Changes to a minibinder against an Agenet domain-containing protein

The target is an Agenet domain-containing protein from Pentapetalae.

Target sequence: MGFCRGDVVEVASKEDGFVGSYYEAIVVCQPLKKDYIVQYKTLLKDDLSGPLTEFVTVSELRPVPPEIPVSGFSLNDEVDAFDNDGWWVGKITGKIGANYIVYFETSEDECAYTISDLRVHQDWIDGE

Starting binder sequence: DLVVALIKQRFEEDPDFKRYFLEALRESEEPFDYKGIRKRFKKRIKEEGAPPERMKEYRHNFLKVWRLLQRRYKNYSEEEKRRAKARLLEELER

Folding the sequences together gives this model.
Amino acid sequence: MGFCRGDVVEVASKEDGFVGSYYEAIVVCQPLKKDYIVQYKTLLKDDLSGPLTEFVTVSELRPVPPEIPVSGFSLNDEVDAFDNDGWWVGKITGKIGANYIVYFETSEDECAYTISDLRVHQDWIDGE
Amino acid sequence: DLVVALIKQRFEEDPDFKRYFLEALRESEEPFDYKGIRKRFKKRIKEEGAPPERMKEYRHNFLKVWRLLQRRYKNYSEEEKRRAKARLLEELER
């Protein structure tokens, strides 16, 4: 359940416009029982002085999911697509050549991604 | 203002994105509401018949600009957001 300083985690943001995304971060400390400070891998502070750090609740954190190697995806597979420095939950709705078409329910749009930008979507259930 | 500067840089790189985003921001009833702005942004692109090959880049730029706005204004009251929106539009159109 708990995370320690230095753990590599993913933040499942609840912020407007970012629901359905996971951004990689490192745990800095645990100032309160259910609150953590994390430092993002790629997101920057608003003044660009360095990596963004912020308070998050344990409900927004998960360990980086294990890699699941795949040779391809099928229609309606739930995936994460890597875009904008983070992983975005979507569903396979088609394939055109080497590109898979991924539908994102939270933004109600579609984009094309190669298999190298996709991973099997995995759920994290609190506690393990 | 660094947020304004970063947004203007993306507008300079893609004038069509600038037009679509500014119109969406200006016309949204609620200040800094993701769903409202995104809906109007997509509507403008569809009405102009933007090339399909540009859609991924438009989505990418939308999210980058949105992150700047959301982080800056998320703790503002609704009245502060309305005033900030008006000031922001003036700066971006200058």
């Amino acid at each position: 359940m708990g995370f320690c300083r230095g753990d590599v985690v993913e933040v499942a943001s609840k912020e407007d416009g970012f629901v359905g995304s996971y951004y990689e971060a490192i745990v800095v400390c645990q100032p309160l029982k259910k609150d953590y400070i994390v430092q993002y891998k790629t997101l920057l502070k608003d003044d660009l002085s360095g990596p963004l750090t912020e308070f998050v609740t344990v409900s927004e954190l998960r360990p980086v999911p294990p890699e699941i190697p795949v040779s391809g995806f099928s229609l309606n597979d739930e995936v994460d697509a890597f875009d904008n420095d983070g992983w975005w939950v979507g569903k396979i709705t088609g394939k055109i050549g080497a590109n898979y078409i991924v539908y994102f329910e939270t933004s109600e749009d579609e984009c094309a991604y190669t298999i190298s930008d996709l991973r099997v979507h995995q759920d994290w259930i609190d506690g393990e | 203002d660094l947020v304004v500067a970063l947004i203007k840089q993306r507008f300079e790189e893609d004038p069509d994105f600038k037009r679509y985003f500014l119109e969406a921001l200006r016309e949204s009833e609620e200040p800094f509401d993701y769903k409202g702005i995104r809906k109007r942004f997509k509507k403008r692109i569809k009405e102009e018949g933007a090339p399909p090959e540009r859609m991924k880049e438009y989505r990418h730029n939308f999210l980058k600009v949105w992150r700047l706005l959301q982080r800056r204004y998320k703790n503002y009251s609704e009245e502060e957001k309305r005033r900030a929106k008006a000031r922001l539009l003036e700066e971006l159109e200058r």

Every structure and binding outcome here is a computed prediction, and none has been measured.

Step 1. The starting binder is our first reference, meaning the best design so far, and the changes are F32Y/H60L. Binder loop residue F32 has no steady target contact, while H60 on helix 4 hydrogen bonds to and rests against target N84. The pair leaves the binder far weaker in the prediction. No reliable bound arrangement emerges. Leucine cannot replace histidine's hydrogen bond, which may matter, but its effect cannot be separated from that of F32Y.

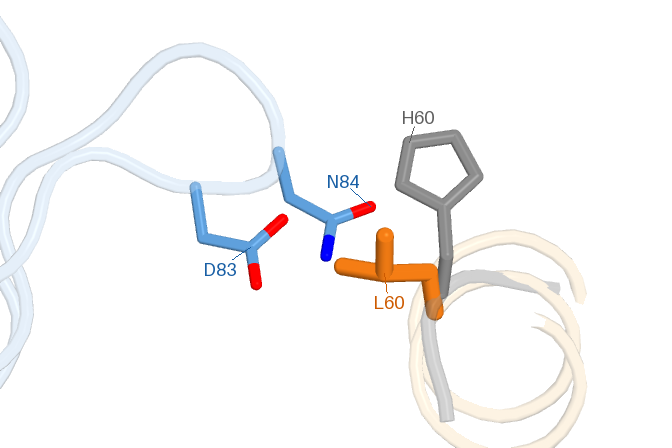
H60L overlaid on the earlier pose near target D83 and N84, with the old side chain gray, the new one orange and target residues blue. Only one of the repeated predictions is pictured each time, with dashes for its possible hydrogen bonds; some don't hold up in repeat predictions, and the text doesn't count them.

Step 2. K56F/Q70R alters binder helix 4, where K56 lies against target Y113 and Q70 hydrogen bonds to target E15. Of the reference and this variant, the better predicted binder is the reference, by a wide margin. The variant's placement is uncertain. Phenylalanine beside a tyrosine and arginine beside a glutamate both sound reasonable, so the old contacts offer no clear explanation.

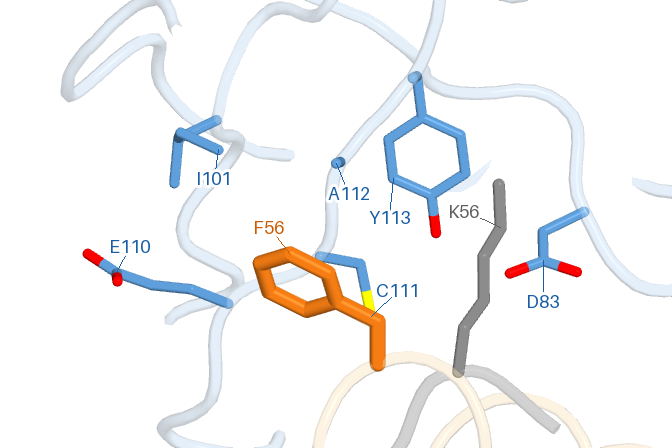
K56F beside target D83, C111 and Y113.

Step 3. In R38K/R67E, binder R38 on helix 3 starts out hydrogen bonded to the backbone of target S107. Binder R67 on helix 4 covers target F18 and L43 and hydrogen bonds to Y23. With these changes, the binder is expected to rank far below the reference. It finds no convincing pose. The charge reversal is the likelier culprit, since glutamate lacks arginine's reach and this target surface is already acidic.

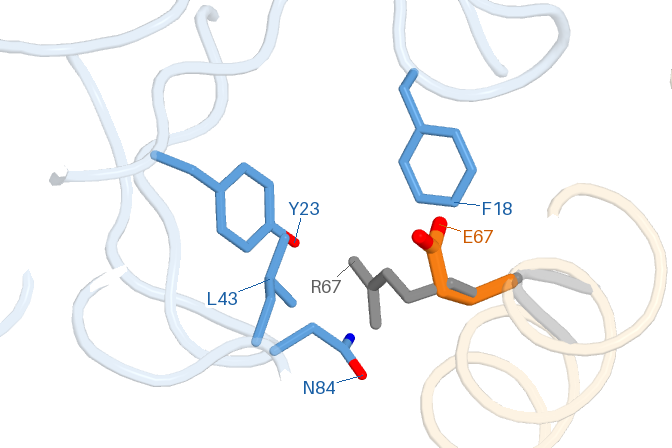
R67E overlaid on the earlier pose, with target F18, Y23 and L43.

Step 4. Y34R/K56L replaces binder Y34 on helix 3, which sits against target D16 and G17 and makes a backbone hydrogen bond to D16, along with K56, the neighbour of target Y113. This leaves a binder predicted to be about equally good, so the reference stays. The pose is different: R34 forms a salt bridge with target D109, and L56 has no steady partner. The new charge pair may offset the lost packing.

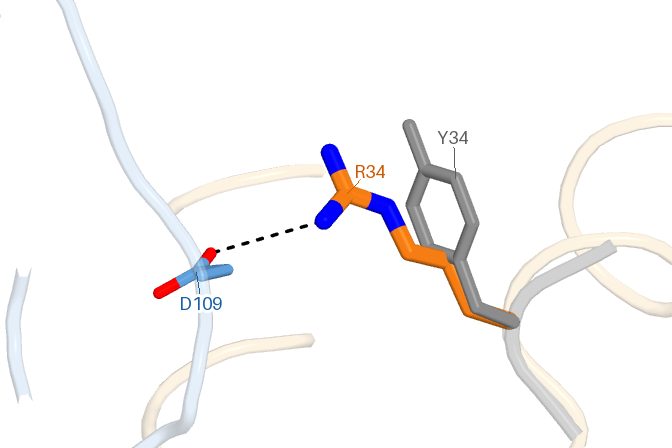
Y34R and target D109, with the old binder superimposed on the new pose.

Step 5. D33N/Q70R neutralizes binder loop residue D33, which sits near the like-charged target D16, and replaces the glutamine bonded to target E15. Between reference and variant, the prediction favors the reference. N33 makes no lasting contact, R70 only grazes target E15 and D16, and binder K74 loses its salt bridge to E15. Any relief from repulsion seems outweighed by the loosened contacts with E15.

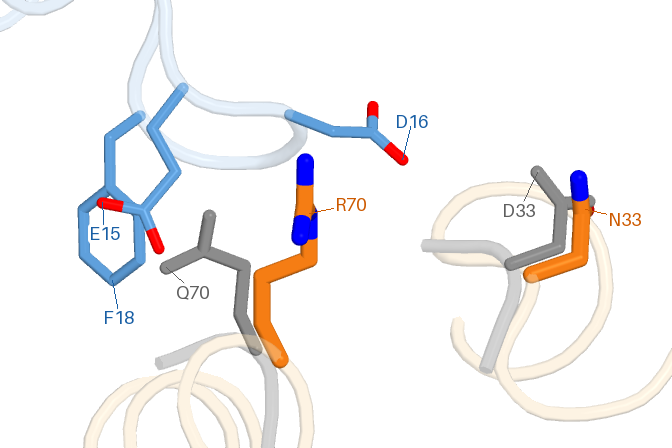
Q70R and D33N near target E15, D16 and F18.

Step 6. F32N/R67M changes the binder's noncontacting loop phenylalanine and the arginine that meets target F18, Y23 and L43. With this pair, the binder is predicted to fall far below the reference. Its docking is too uncertain to read. Methionine offers a long hydrophobic chain but no charge or hydrogen bond donor, so packing alone may be insufficient at 67. Losing F32 could also disturb the binder's own fold.

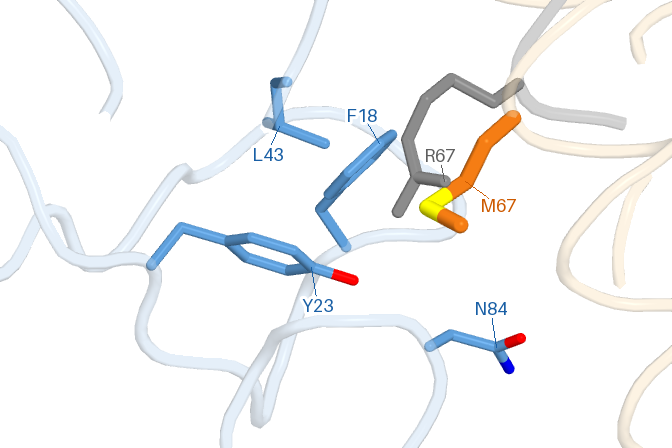
R67M among target F18, Y23, L43 and N84.

Step 7. The changes are L2R/K56N/K64L/R71F. Binder L2 on helix 1 touches target D47 and L48, and K56 touches target Y113. On helix 4, K64 pairs with target D85, while R71 pairs with target D46 and E54 and leans on L52. The set leaves a far weaker predicted binder, with no dependable pose. Removing salt bridges to several target acids is a plausible cause.

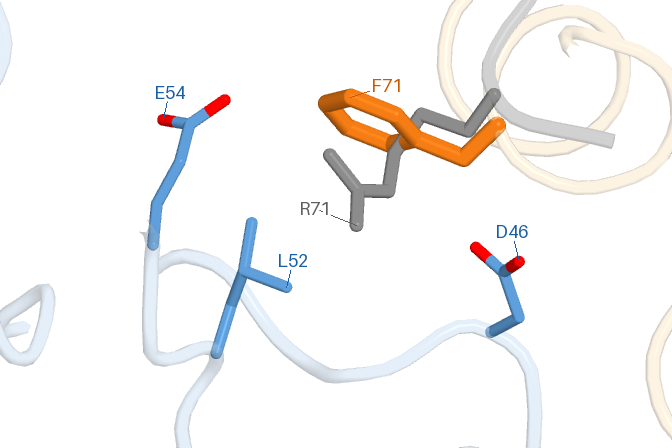
R71F beside target D46, L52 and E54.

Step 8. Y34S/R71E shrinks the binder tyrosine over target D16 and G17 and reverses the charge facing target D46 and E54. Of the two designs, the better modelled binder is the reference. S34 keeps the backbone bond and adds hydrogen bonds to target D16 and the G17 backbone, while E71 ends up near target E15. Trading salt bridges for repulsion probably costs more than serine recovers.

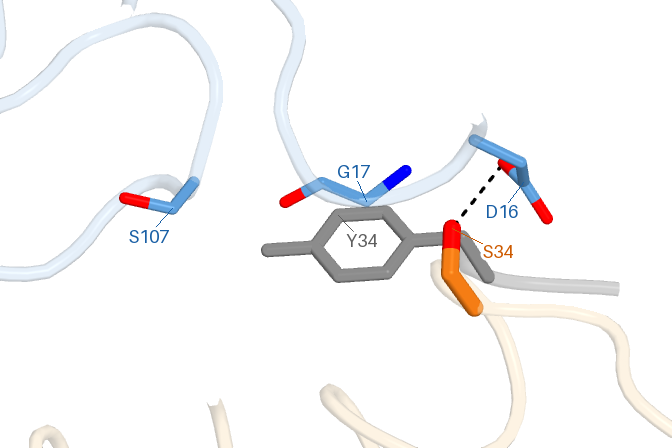
Y34S with target D16, G17 and S107.

Step 9. L6S/K56D/R71W/K74Y affects binder L6, which reaches target L48 from helix 1, and K56 beside target Y113. It also replaces R71, paired with target D46 and E54, and K74 on helix 4, paired with target E15. With these changes, the binder's computed standing is far below the reference. No trustworthy complex results. Removing three positive charges and adding a negative one likely suits this acidic surface poorly.

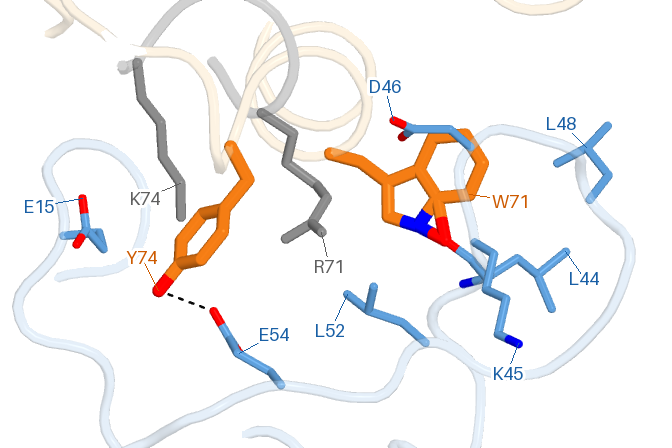
R71W and K74Y near target E15, D46, L52 and E54.

Step 10. L2G/R59P removes the binder leucine against target D47 and L48 and replaces R59 on helix 4, which forms salt bridges with target D83 and D109 while lying across F104 and C111. The pair leaves the binder much weaker as modelled, without a well-defined pose. Proline cannot make those salt bridges and tends to break helices, so it may disrupt neighbouring contacts too.

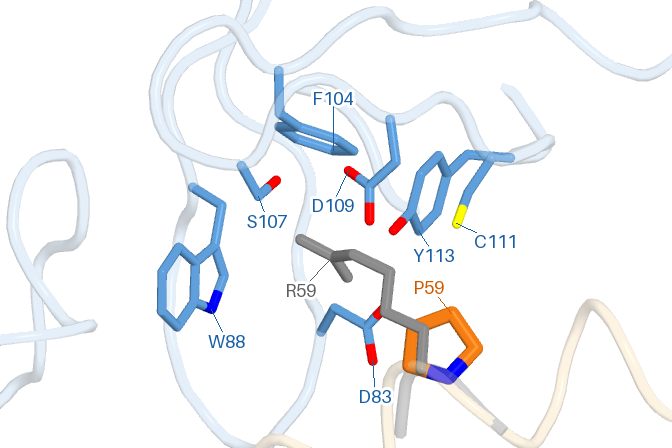
R59P overlaid on the earlier pose, with target D83, F104, D109 and C111.

Step 11. D33R/Y34F reverses the binder charge near target D16 and removes the hydroxyl from the ring over target D16 and G17. Of the two designs, the better predicted binder is the variant, which becomes the reference. R33 only brushes D16, while F34 keeps the tyrosine's contacts and also reaches target S107. Added packing or reduced repulsion could explain the gain, though neither change is tested alone.

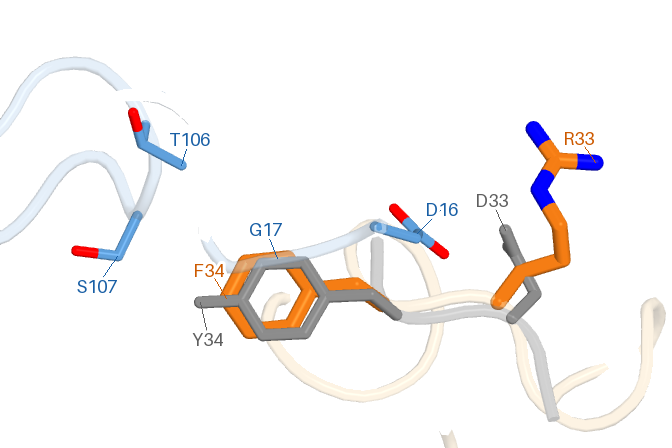
Y34F and D33R near target D16, G17 and S107.

Step 12. R59E/L63V/R67W/R71A runs along binder helix 4. R59 pairs with target D83 and D109, L63 nestles against target N84 and W88, R67 meets target F18, Y23 and L43, and R71 pairs with target D46. With this set, the binder is expected to rank far below the reference. The prediction cannot place it reliably. Losing three arginines and putting glutamate near target aspartates probably undoes the charge match.

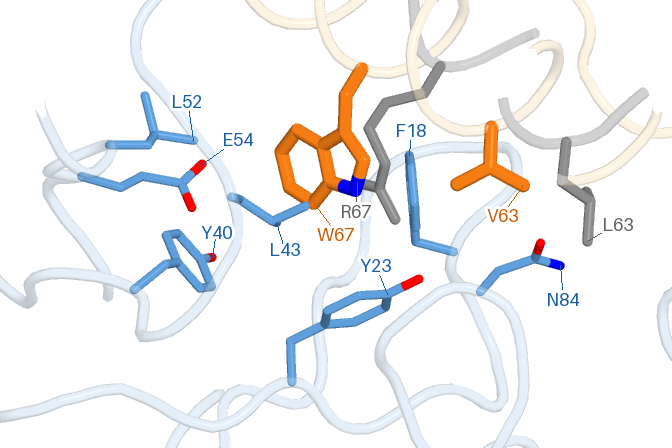
R67W and L63V among target F18, Y23, L43 and N84.

Step 13. K35H/K42S/L63T/K74Y spans two binder helices. On helix 3, K35 has no steady partner and K42 hydrogen bonds to the backbone of target S107 and E108. On helix 4, L63 touches target N84 and W88, and K74 pairs with target E15. These changes leave a far weaker binder by prediction, and its position is unresolved. Serine may be too short to reach that backbone, and threonine too small and polar for W88.

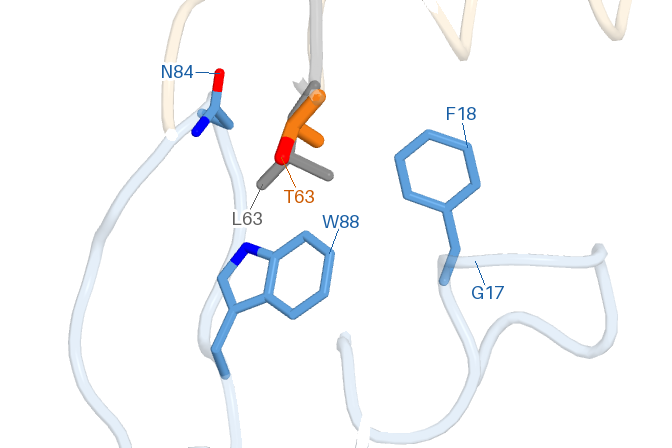
L63T overlaid on the earlier pose, with target F18, N84 and W88.

Step 14. P52I/K56Q changes the early part of binder helix 4, where P52 makes no steady contact and K56 now lies against target C111 and Y113. Between the two, the prediction favors the variant, and it becomes the reference. Q56 hydrogen bonds to target D83 while staying against Y113, and I52 lightly touches target I101 and E110. Binder H60 gains a backbone hydrogen bond to target N84, though L63 loses contact with it. The added bonds may help, as may replacing a helical proline.

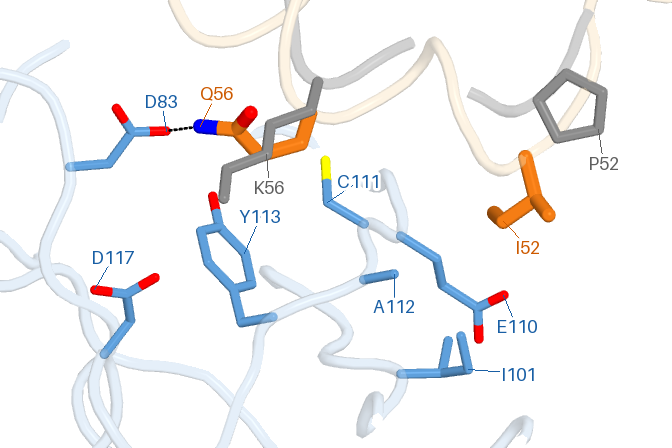
K56Q and P52I near target D83, I101, E110 and Y113.

Step 15. The changes are R33D/R38W/K64S/Q70N. In the reference, binder R33 skims target D16, R38 forms a salt bridge with target D109, K64 just reaches target N84, and Q70 hydrogen bonds to target E15. With this set, the binder is predicted to rank above the reference, and all four changes carry forward. W38 lies against target S107 and D109 and hydrogen bonds to the S107 backbone, while S64 bonds to target N84. D33 has no steady contact, and N70 only grazes target E15 and D16. Binder I52 gains packing with target E110, and L63 with target F18 and N84, although L2 loses target D47 and F34 loses target D16. Closer packing around the middle of the site may outweigh the lost polar contacts, but no single change can take the credit.

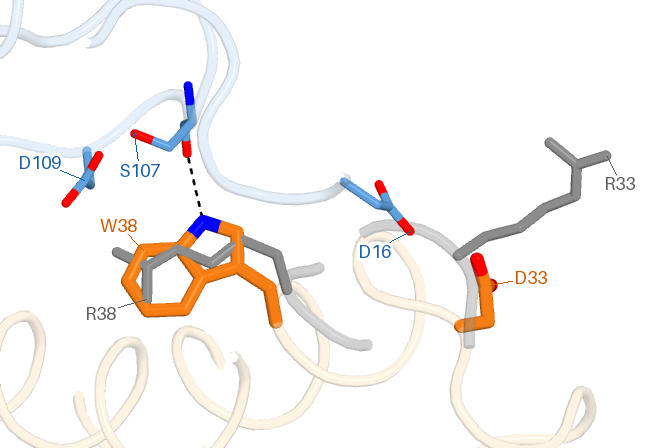
R38W and R33D with target D16, S107 and D109.

Step 16. R59L/S64Y/N70F/R71K returns to binder helix 4. R59 now engages target F104, S107, D109 and C111, S64 bonds to target N84, and N70 skims target E15 and D16. R71 pairs with target E15 and D46 and bonds to the L44 backbone. The set leaves a much weaker predicted binder, with no credible pose. Leucine removes the charge at 59, lysine may not reproduce arginine's spread of bonds at 71, and the new rings could crowd the interface.

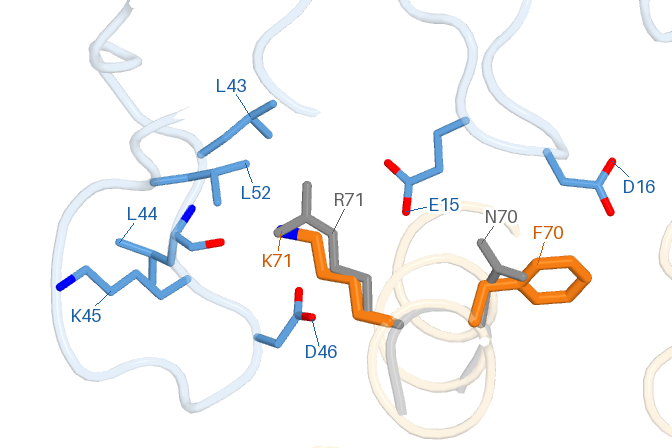
R71K and N70F overlaid on the earlier pose, with target E15, D16, L44 and D46.

Step 17. L2F/R59I/H60Y/L63M replaces binder L2 against target L48, R59 paired with target D109, H60 bonded to target D83 and N84, and L63 against target F18, N84 and W88. Of the two designs, the reference is by far the better predicted binder. The variant sits differently, with F2 among target E15, F18, Y40, L43 and L52. I59 has no steady contact, while Y60 and M63 scarcely reach target D83 and D109, respectively. The new aromatic packing apparently cannot make up for the lost helix 4 contacts.

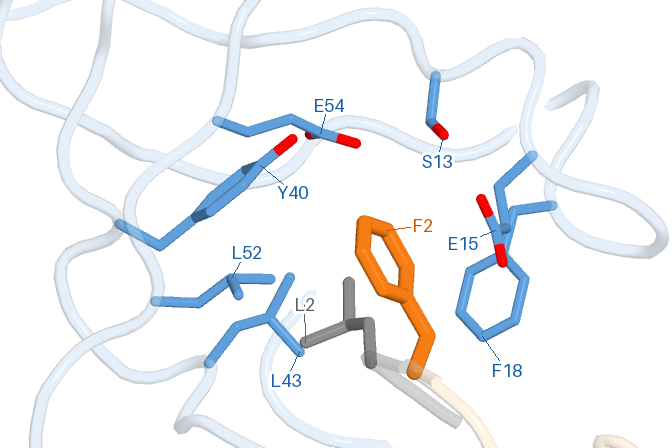
L2F near target F18, Y40, L43 and L52, with the old binder superimposed on the new pose.

The best design overall comes from step 15 and is predicted to bind far better than the start. It carries Y34F/R38W/P52I/K56Q/K64S/Q70N, with position 33 back to aspartate.

Final binder sequence: DLVVALIKQRFEEDPDFKRYFLEALRESEEPFDFKGIWKRFKKRIKEEGAPIERMQEYRHNFLSVWRLLNRRYKNYSEEEKRRAKARLLEELER

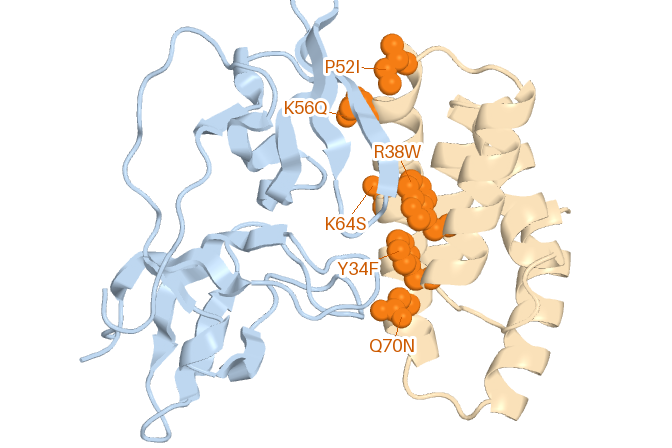
The final complex, with the target pale blue, the binder pale orange and side chains that differ from the start as orange spheres.

For this target, the predictions favor a binder whose helix 4 combines positive charge with packing. Arginine suits 59, 67 and 71, where it can pair with target D109, E15 and D46, while the first two also lie against target F104 and F18. Between them, binder L63 and W66 supply hydrophobic contact around target F18, with L63 also meeting W88. Hydrogen bonding side chains fit near target D83 and N84, namely binder Q56, H60 and S64.

Around that core, the favored design has aromatic rings at 34 and 38 against target G17 and S107, lysine at 42 to reach the target backbone, and aliphatic side chains at 2 and 52. The predictions argue against replacing the three interface arginines, especially with acids, and against proline in the middle of helix 4 or a smaller side chain at 63. Since every step combines changes, these preferences for individual positions remain inferences.